The target is a STAS domain-containing protein from Gammaproteobacteria.

Target sequence: MTIAIKAEQGHAQVSIQDELTIYSAAEMKQALFEALCQFDSLDVDLEAIKEIDTAGVQLLLMLRNESVRLEKKVQLTKHSTAVIDVLETLNLVAALGDPILLPAGEK

Starting antibody Fv, numbered sequentially along each chain: VH: QVQLVQSGAEVKKPGASVKVSCKASGYTITDYNIHWVRQAPGQGLEWMGRIVPSIGDTKYAPRLQDRVTMTRDTSTSTVYMELSSLRSEDTAVYYCARADLNGGYNPYGLDYWGQGTTVTVSS VL: DVVMTQSPLSLPVTLGQPASISCKSSQSLEDWGYNNDLNWFQQRPGQSPRRLIYKASNLASGVPDRFSGSGSGTDFTLKISRVEAEDVGVYYCMQSEGVLKTFGQGTRLEIK

Modelled complex:
């Protein structure tokens, strides 16, 4: 199981595990967007992601855009090394990065 | 030039319903969200809810969710707010306002406001 | 529910003097650890509200630079460096951190 969801009073704690790639993106999109519809806020833990490609990054961008459209809070936290490396390669650390890990002035 | 133009004043009896319209011009209505805010005489602002016109998604203030319905007609660039089972405490000016969703950080300020619609509920 | 508390509720000010309005939230308004989703609005007598400040400190277009916002977390301040006659009205803060928005009670600014 590549995604775990724990719910509490309109808030969901979401953990993505192993891979967020073109091979898992469709299933992962369905699960994440269903969670965003059901809950008022999501905390998405990225710590357990070992492999991510551009399809995975596109999914995170879609999730952020949908959260803005719905005016629902979505936090991306605990970015793994794999996630950070892809975000740096694509110059997306400011857009999708963990605020705790961002250097000063890159918000 | 962005404008939000609301329907005219209404006088209603307790137990009735009211439907206020908000017509948008100067922008594409499906690109932004519309919020409804009311203000009772001599009182502050109370958020009622919002609608996402592109998909019709709604979220209402918990205190009002049993009585409020928001809808849209994208072909006329118009959103509607309907409040049912009216009480005297629903007497207020009702505003529609646009949420600013354009920008890298997408601030959720309310950048343009309608002129307001006075709803008076009296026996 | 996030409760927004403004102080003072009534603020008489001498023309040309500074004014300061406080807004406190019952929970943190920080988004992703660096944005504060707090907005300020001005409502002049007989008019619809007008946005002054968004994200705690960003001045909205067309708003004079004598207005400024500051603060983070739970404590926010709106300042007017030199009050002018046109500044008379009621000022509201609004949190937009979550899907449910809430306003402060309002602060009535008057020229004494």
């Amino acid at each position: 199981m590549t995604i775990a969801i724990k719910a509490e009073q309109g808030h969901a704690q979401v953990s993505i595990q192993d891979e967020l790639t073109i091979y898992s993106a469709a299933e992962m999109k369905q699960a994440l967007f269903e969670a965003l519809c059901q809950f008022d806020s999501l905390d998405v833990d990225l710590e357990a992601i070992k492999e991510i490609d551009t399809a995975g990054v596109q999914l995170l961008l879609m999730l952020r855009n949908e959260s803005v459209r719905l005016e629902k809070k979505v936090q991306l936290t605990k970015h793994s090394t794999a996630v950070i490396d892809v975000l740096e390669t694509l110059n997306l650390v400011a857009a999708l990065g963990d605020p705790i890990l961002l250097p000063a002035g890159e918000k | 030039q962005v404008q939000l133009v609301q329907s005219g004043a209404e006088v209603k009896k307790p137990g009735a319903s009211v439907k206020v319209s908000c017509k948008a011009s100067g922008y594409t209505i499906t690109d932004y969200n519309i919020h409804w805010v009311r203000q009772a005489p001599g009182q502050g602002l109370e958020w009622m809810g919002r609608i996402v016109p592109s998909i019709g998604d709604t979220k209402y203030a918990p205190r009002l969710q049993d009585r409020v319905t928001m809808t849209r007609d994208t072909s006329t660039s118009t959103v509607y707010m309907e409040l049912s089972s009216l009480r005297s405490e629903d007497t207020a000016v009702y505003y529609c306002a646009r949420a600013d969703l354009n920008g890298g950080y997408n601030p959720y300020g309310l950048d343009y406001w309608g002129q307001g619609t006075t709803v008076t509920v009296s026996s | 529910d996030v409760v927004m508390t403004q102080s003072p509720l009534s603020l008489p000010v001498t023309l040309g003097q500074p004014a300061s309005i406080s807004c406190k939230s019952s929970q943190s308004l920080e988004d992703w650890g660096y944005n504060n989703d707090l907005n300020w609005f001005q409502q002049r007598p007989g008019q619809s509200p007008r946005r002054l400040i968004y994200k705690a400190s960003n001045l909205a277009s067309g708003v004079p630079d004598r207005f400024s916002g500051s603060g983070s977390g739970t404590d926010f301040t709106l300042k007017i460096s030199r009050v002018e006659a046109e500044d008379v009205g009621v000022y509201y803060c609004m949190q937009s951190e979550g899907v449910l928005k809430t306003f402060g009670q309002g602060t009535r600014l008057e020229i004494k």

All structures and binding effects here are predictions, and experiments might show otherwise.

The first design combines heavy-chain V52L and Y108P with light-chain G98T, and ranks far worse than the start. Heavy-chain Val52, in CDR-H2, rests against target Arg69 and Leu70, while the other two positions make little or no contact. The variant has no reliable pose, so the cause is unclear.

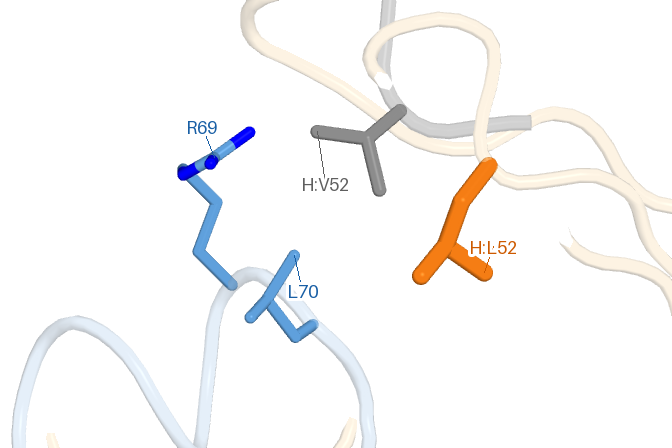
Heavy-chain V52L, with the old side chain in gray, the new in orange, and target Arg69 and Leu70 in blue. Only one of the repeated predictions is pictured each time, with dashes for its possible hydrogen bonds; the text counts only contacts that most of the models share.

Heavy-chain A99F, G103L and Y108K, all in CDR-H3, are predicted to strengthen binding. Heavy-chain Ala99 only grazes target Glu71, whereas phenylalanine packs against it. Heavy-chain Leu103 reaches target Val68, and heavy-chain Lys108 makes no stable contact. The larger nonpolar side chains plausibly fill empty space, though the pose also shifts. All three edits are carried forward.

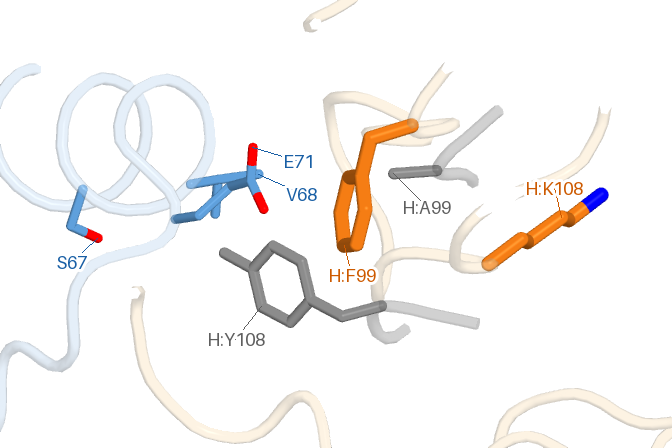
Heavy-chain A99F and Y108K with target Ser67, Val68 and Glu71.

Adding heavy-chain L101Y and light-chain W32N gives a better predicted binder. The CDR-H3 tyrosine keeps leucine's contacts with target Val68 and Arg69 but leaves Glu71. In CDR-L1, tryptophan's packing against target Gln75 gives way to a hydrogen bond, a natural pairing of two amides, and the asparagine also meets target Pro99. As the pose shifts, heavy-chain Tyr105 reaches target Arg64 and light-chain Asp31 forms a salt bridge with target Lys73. This becomes the best design so far.

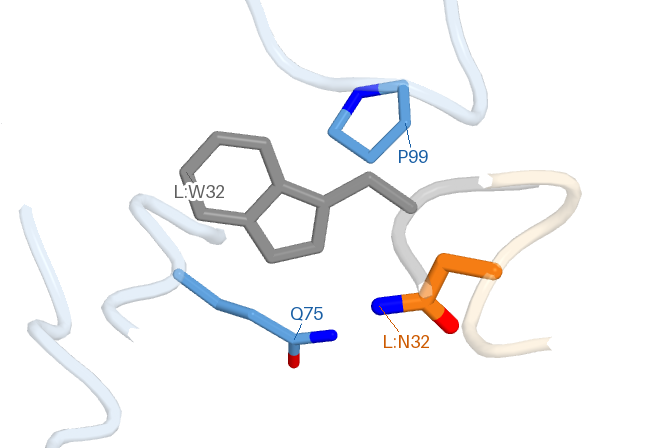
Light-chain W32N with target Gln75 and Pro99, the old binder superposed on the new pose.

With heavy-chain H35R, S54P and Y105N, the design ranks far worse than the best design so far. The original residues hydrogen-bond to target Glu71, Arg69 and Arg64, respectively. The variant cannot be placed with confidence, leaving open which change matters.

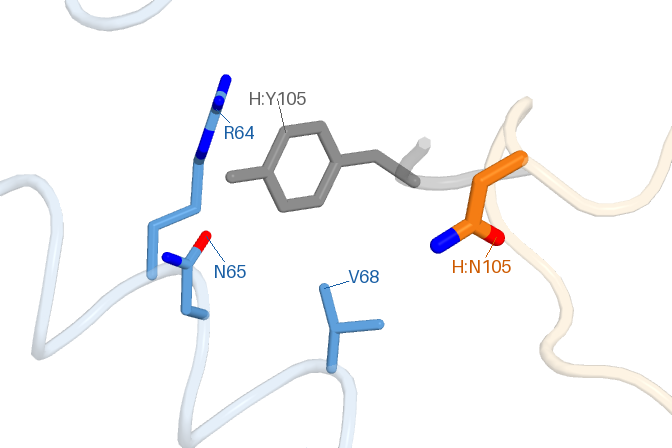
Heavy-chain Y105N superposed on the earlier pose, with target Arg64, Asn65 and Val68.

Heavy-chain H35N and Y105L with light-chain L100K are predicted to weaken binding greatly. The CDR-H1 asparagine retains histidine's hydrogen bond to target Glu71, and the lysine gains a salt bridge to target Asp40. However, the new leucine loses tyrosine's hold on target Arg64 and only brushes Val68, while light-chain Asp31 leaves target Lys73. A new salt bridge evidently does not guarantee improvement.

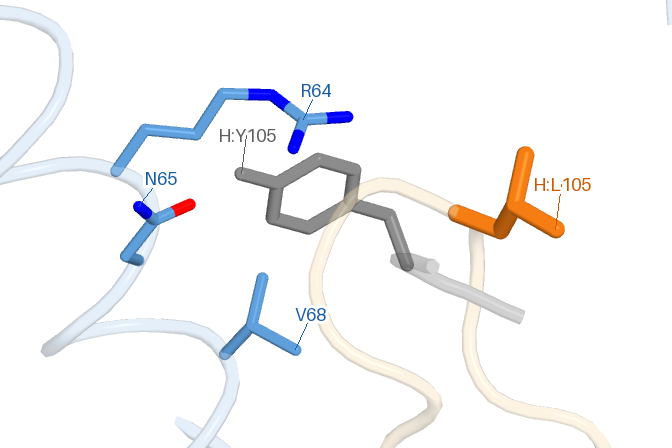
Heavy-chain Y105L with target Arg64, Asn65 and Val68.

The design with heavy-chain Y101R and light-chain D31S is expected to be a weaker binder. Arginine stays against target Arg69 but loses Val68, and serine keeps the hydrogen bond to target Gln75 but cannot form the salt bridge to Lys73. An aromatic ring may suit this partly nonpolar, positively charged helix better than another positive charge does.

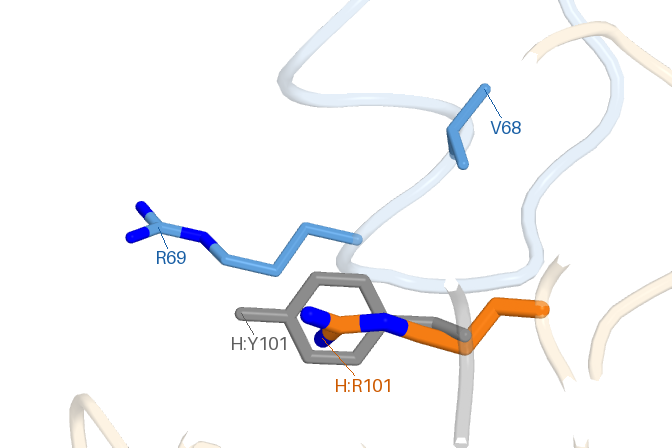
Heavy-chain Y101R with target Val68 and Arg69.

Heavy-chain F99E and Y105Q yield a much poorer predicted binder. They remove the rings lying against target Glu71 and against target Arg64 and Val68. No dependable pose emerges, but repulsion between the new glutamate and target Glu71 is a reasonable guess.

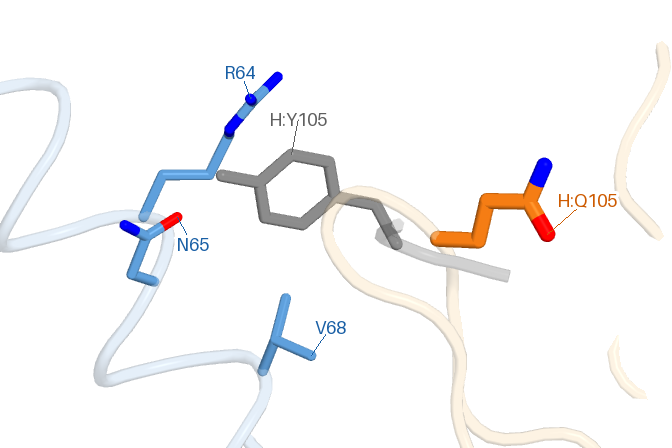
Heavy-chain Y105Q superposed on the earlier pose, with target Arg64, Asn65 and Val68.

Pairing heavy-chain H35R with F99Y ranks far worse. Arginine turns the hydrogen bond to target Glu71 into a salt bridge, and tyrosine packs there as phenylalanine does. Yet light-chain Val99 loses its backbone hydrogen bond to that glutamate, and light-chain Glu97 its salt bridge to target Lys73. The larger side chains may crowd the site despite the matching charge.

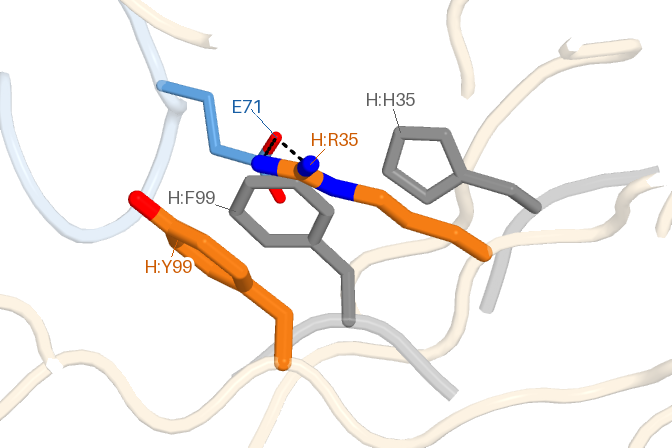
Heavy-chain H35R and F99Y with target Glu71.

Heavy-chain S54G and Y105E with light-chain G33S leave predicted binding about the same. Both heavy-chain positions lose their contacts, including hydrogen bonds to target Arg69 and Arg64, and the new serine merely skims target Glu106 and Lys107. Light-chain Asp31 also loses its salt bridge. These interactions may be dispensable, or offset by new light-chain packing against target Ala104 and Glu71. The edits are not kept.

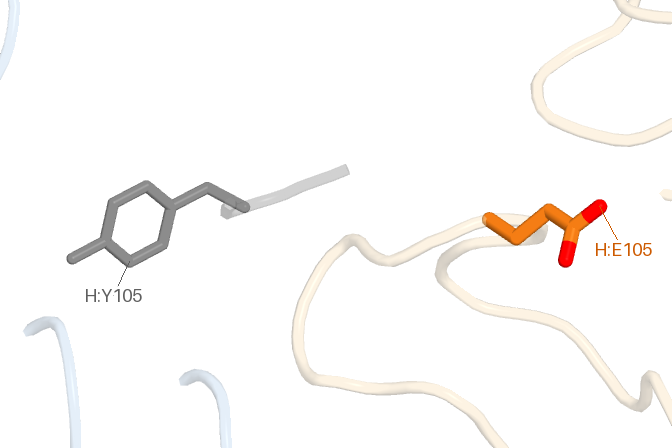
Heavy-chain Y105E, the old binder superposed on the new pose, with no target residue near enough to draw.

Heavy-chain N33W, H35R and Y101A are predicted to weaken binding sharply. In CDR-H1, Asn33 and His35 both hydrogen-bond to target Glu71, and the asparagine also bonds to the backbone of target Arg69. Bulky replacements probably fit poorly, while alanine removes the ring covering target Val68 and Arg69. Without a trustworthy pose, this remains inference.

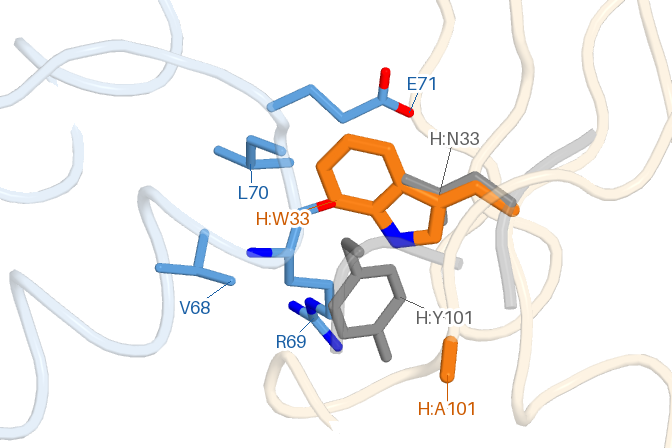
Heavy-chain N33W and Y101A superposed on the earlier pose, with target Val68, Arg69, Leu70 and Glu71.

Combining heavy-chain S54D and I55W with light-chain N32L gives a far poorer predicted binder. Aspartate replaces a hydrogen bond to target Arg69 with a salt bridge, but tryptophan lies against target Leu70 instead of Arg69. Leucine keeps contact with target Pro99 and loses the hydrogen bond to Gln75. The pose shifts, perhaps to accommodate the tryptophan.

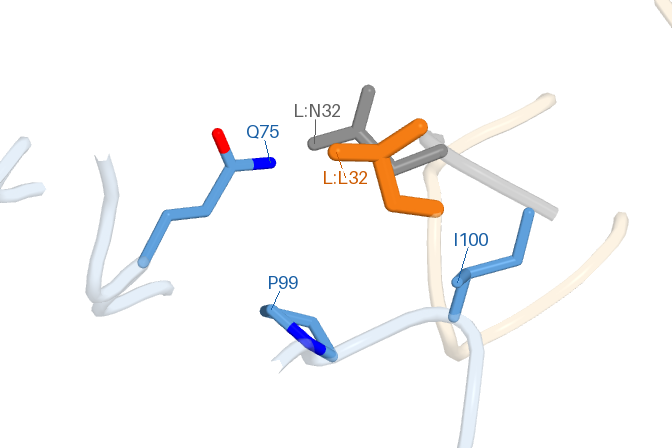
Light-chain N32L with target Gln75, Pro99 and Ile100.

The design with heavy-chain Y105T and light-chain G33D and Y34G ranks about the same. Removing the tyrosines gives up heavy-chain contact with target Arg64 and Val68, and light-chain contact with target Pro99 and Lys107. The new aspartate forms a salt bridge with target Arg64, which may compensate. The best design so far stands.

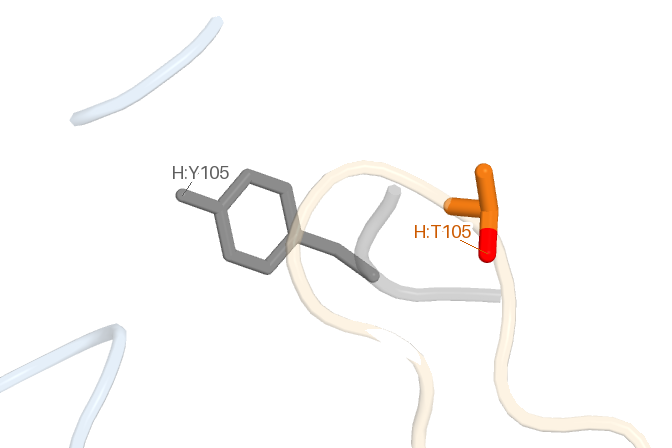
Heavy-chain Y105T, the old binder superposed on the new pose, with no target residue within drawing distance.

Heavy-chain S54P with light-chain N32P and G33K makes little difference to predicted binding. The prolines forfeit hydrogen bonds to target Arg69 and Gln75, although packing against Pro99 survives. Lysine, reaching much farther than glycine, bonds to the backbone of target Ala94 and lies against Asp98. Gains and losses seem to balance, and the edits are set aside.

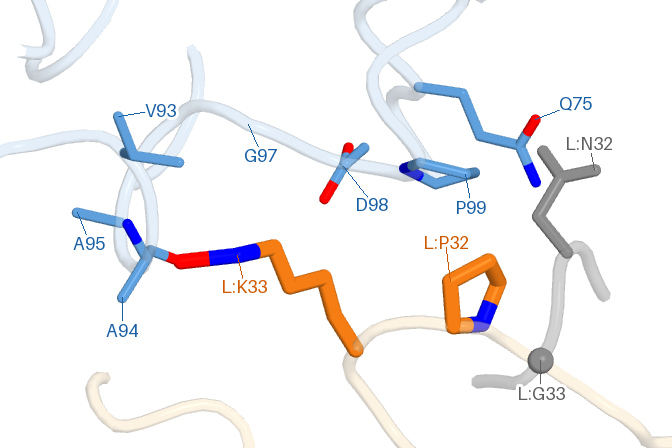
Light-chain G33K and N32P with target Gln75, Ala94, Asp98 and Pro99, the old binder superposed on the new pose.

With heavy-chain I55R, F99N and Y105H, the design is expected to be a much weaker binder. Arginine gains a salt bridge to target Glu66 but puts a positive charge beside Arg69, where isoleucine offers neutral packing. Asparagine adds a hydrogen bond to target Glu71, and histidine loses tyrosine's contacts. Charge repulsion and loss of the phenylalanine ring are both plausible causes.

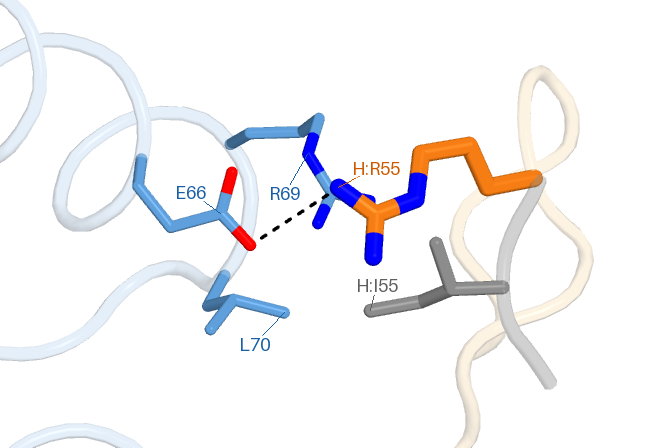
Heavy-chain I55R with target Glu66, Arg69 and Leu70.

Heavy-chain Y105G with light-chain N32M and V99Y ranks worse. Glycine and methionine lose the hydrogen bonds to target Arg64 and Gln75. The CDR-L3 tyrosine preserves the backbone bond to target Glu71 and adds a hydrogen bond to Asp40, but leaves Lys72. The pose shifts and CDR-H2 loses packing against target Arg69 and Leu70, which may outweigh the gain.

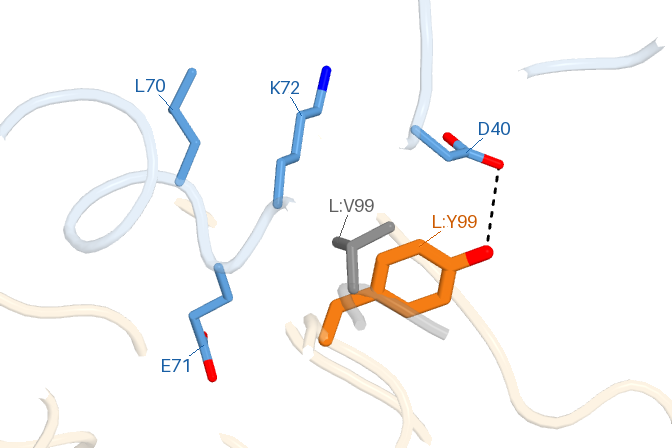
Light-chain V99Y with target Asp40, Leu70, Glu71 and Lys72.

Heavy-chain Y105M and light-chain G33I give a comparable predicted binder. Methionine retains only tyrosine's packing against target Arg64. Isoleucine adds packing against target Lys73 and Gln75, and light-chain Tyr34 gains contacts with target Glu71 and Lys72. These bring no clear net benefit, and neither edit is retained.

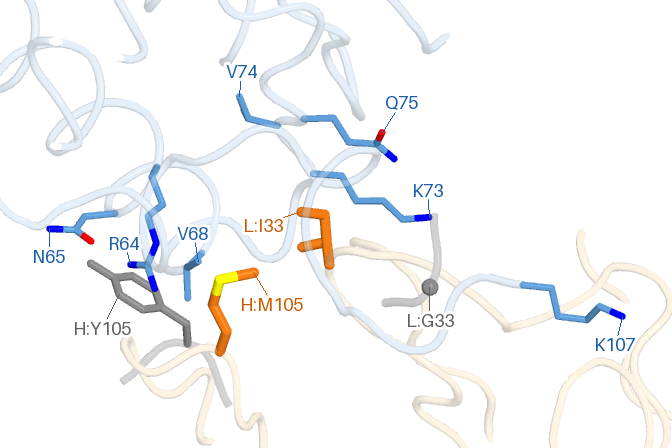
Heavy-chain Y105M and light-chain G33I with target Arg64, Val68, Lys73 and Gln75.

Heavy-chain R50H and light-chain Y34Q are predicted to weaken binding greatly. Histidine packs against target Glu71 as arginine does, while glutamine loses tyrosine's contacts with target Pro99 and Lys107. The pose shifts, costing CDR-H2 packing against target Arg69 and Leu70. The long, positive arginine may help position that loop beside the glutamate.

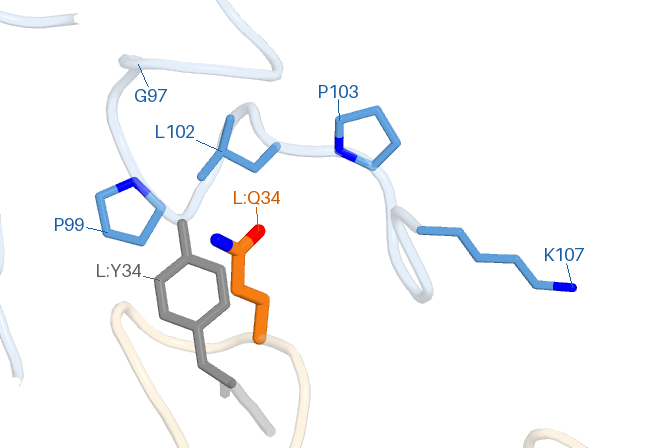
Light-chain Y34Q with target Pro99, Leu102 and Lys107.

The best design overall is the third, carrying heavy-chain A99F, L101Y, G103L and Y108K and light-chain W32N. It ranks far better than the start, and its interface is predicted with confidence.

Final sequence: VH: QVQLVQSGAEVKKPGASVKVSCKASGYTITDYNIHWVRQAPGQGLEWMGRIVPSIGDTKYAPRLQDRVTMTRDTSTSTVYMELSSLRSEDTAVYYCARFDYNLGYNPKGLDYWGQGTTVTVSS VL: DVVMTQSPLSLPVTLGQPASISCKSSQSLEDNGYNNDLNWFQQRPGQSPRRLIYKASNLASGVPDRFSGSGSGTDFTLKISRVEAEDVGVYYCMQSEGVLKTFGQGTRLEIK

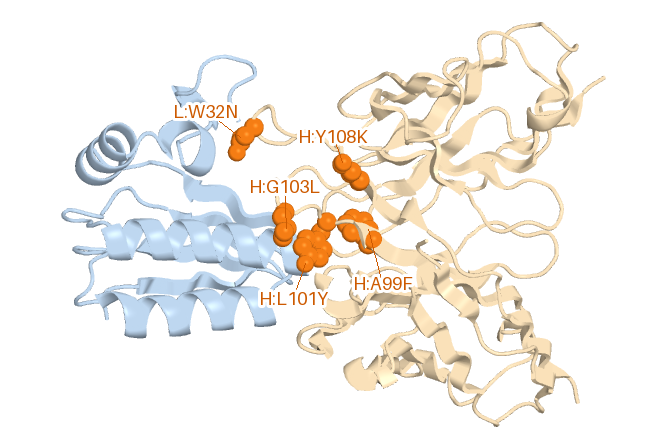
The final complex, with the target pale blue, the binder pale orange and side chains that differ from the start as orange spheres.

The predictions favor a binder that surrounds target Glu71, in a loop, and covers the adjoining helix at Val68, Arg69 and Leu70. Because edits always come in groups, individual preferences are inferred. Around the glutamate, they favor compact hydrogen-bond donors at heavy-chain Asn33 and His35, packing from heavy-chain Phe99 and Arg50, a positive charge at light-chain Lys101 and the backbone bond from light-chain Val99. Along the helix, they favor an aromatic ring at heavy-chain 101 and modest nonpolar side chains at heavy-chain 52 and 55.

Farther out, light-chain Glu97 and Asp31 complement target Lys73, light-chain Asn32 bonds to target Gln75, and heavy-chain Lys59 pairs with target Asp40. Heavy-chain 54 and 105 and light-chain 32 to 34 tolerate substitution in some combinations. The predictions disfavor further bulk or negative charge around target Glu71, positive charge beside target Arg69, and new contacts gained at the cost of CDR-H2 packing against the helix.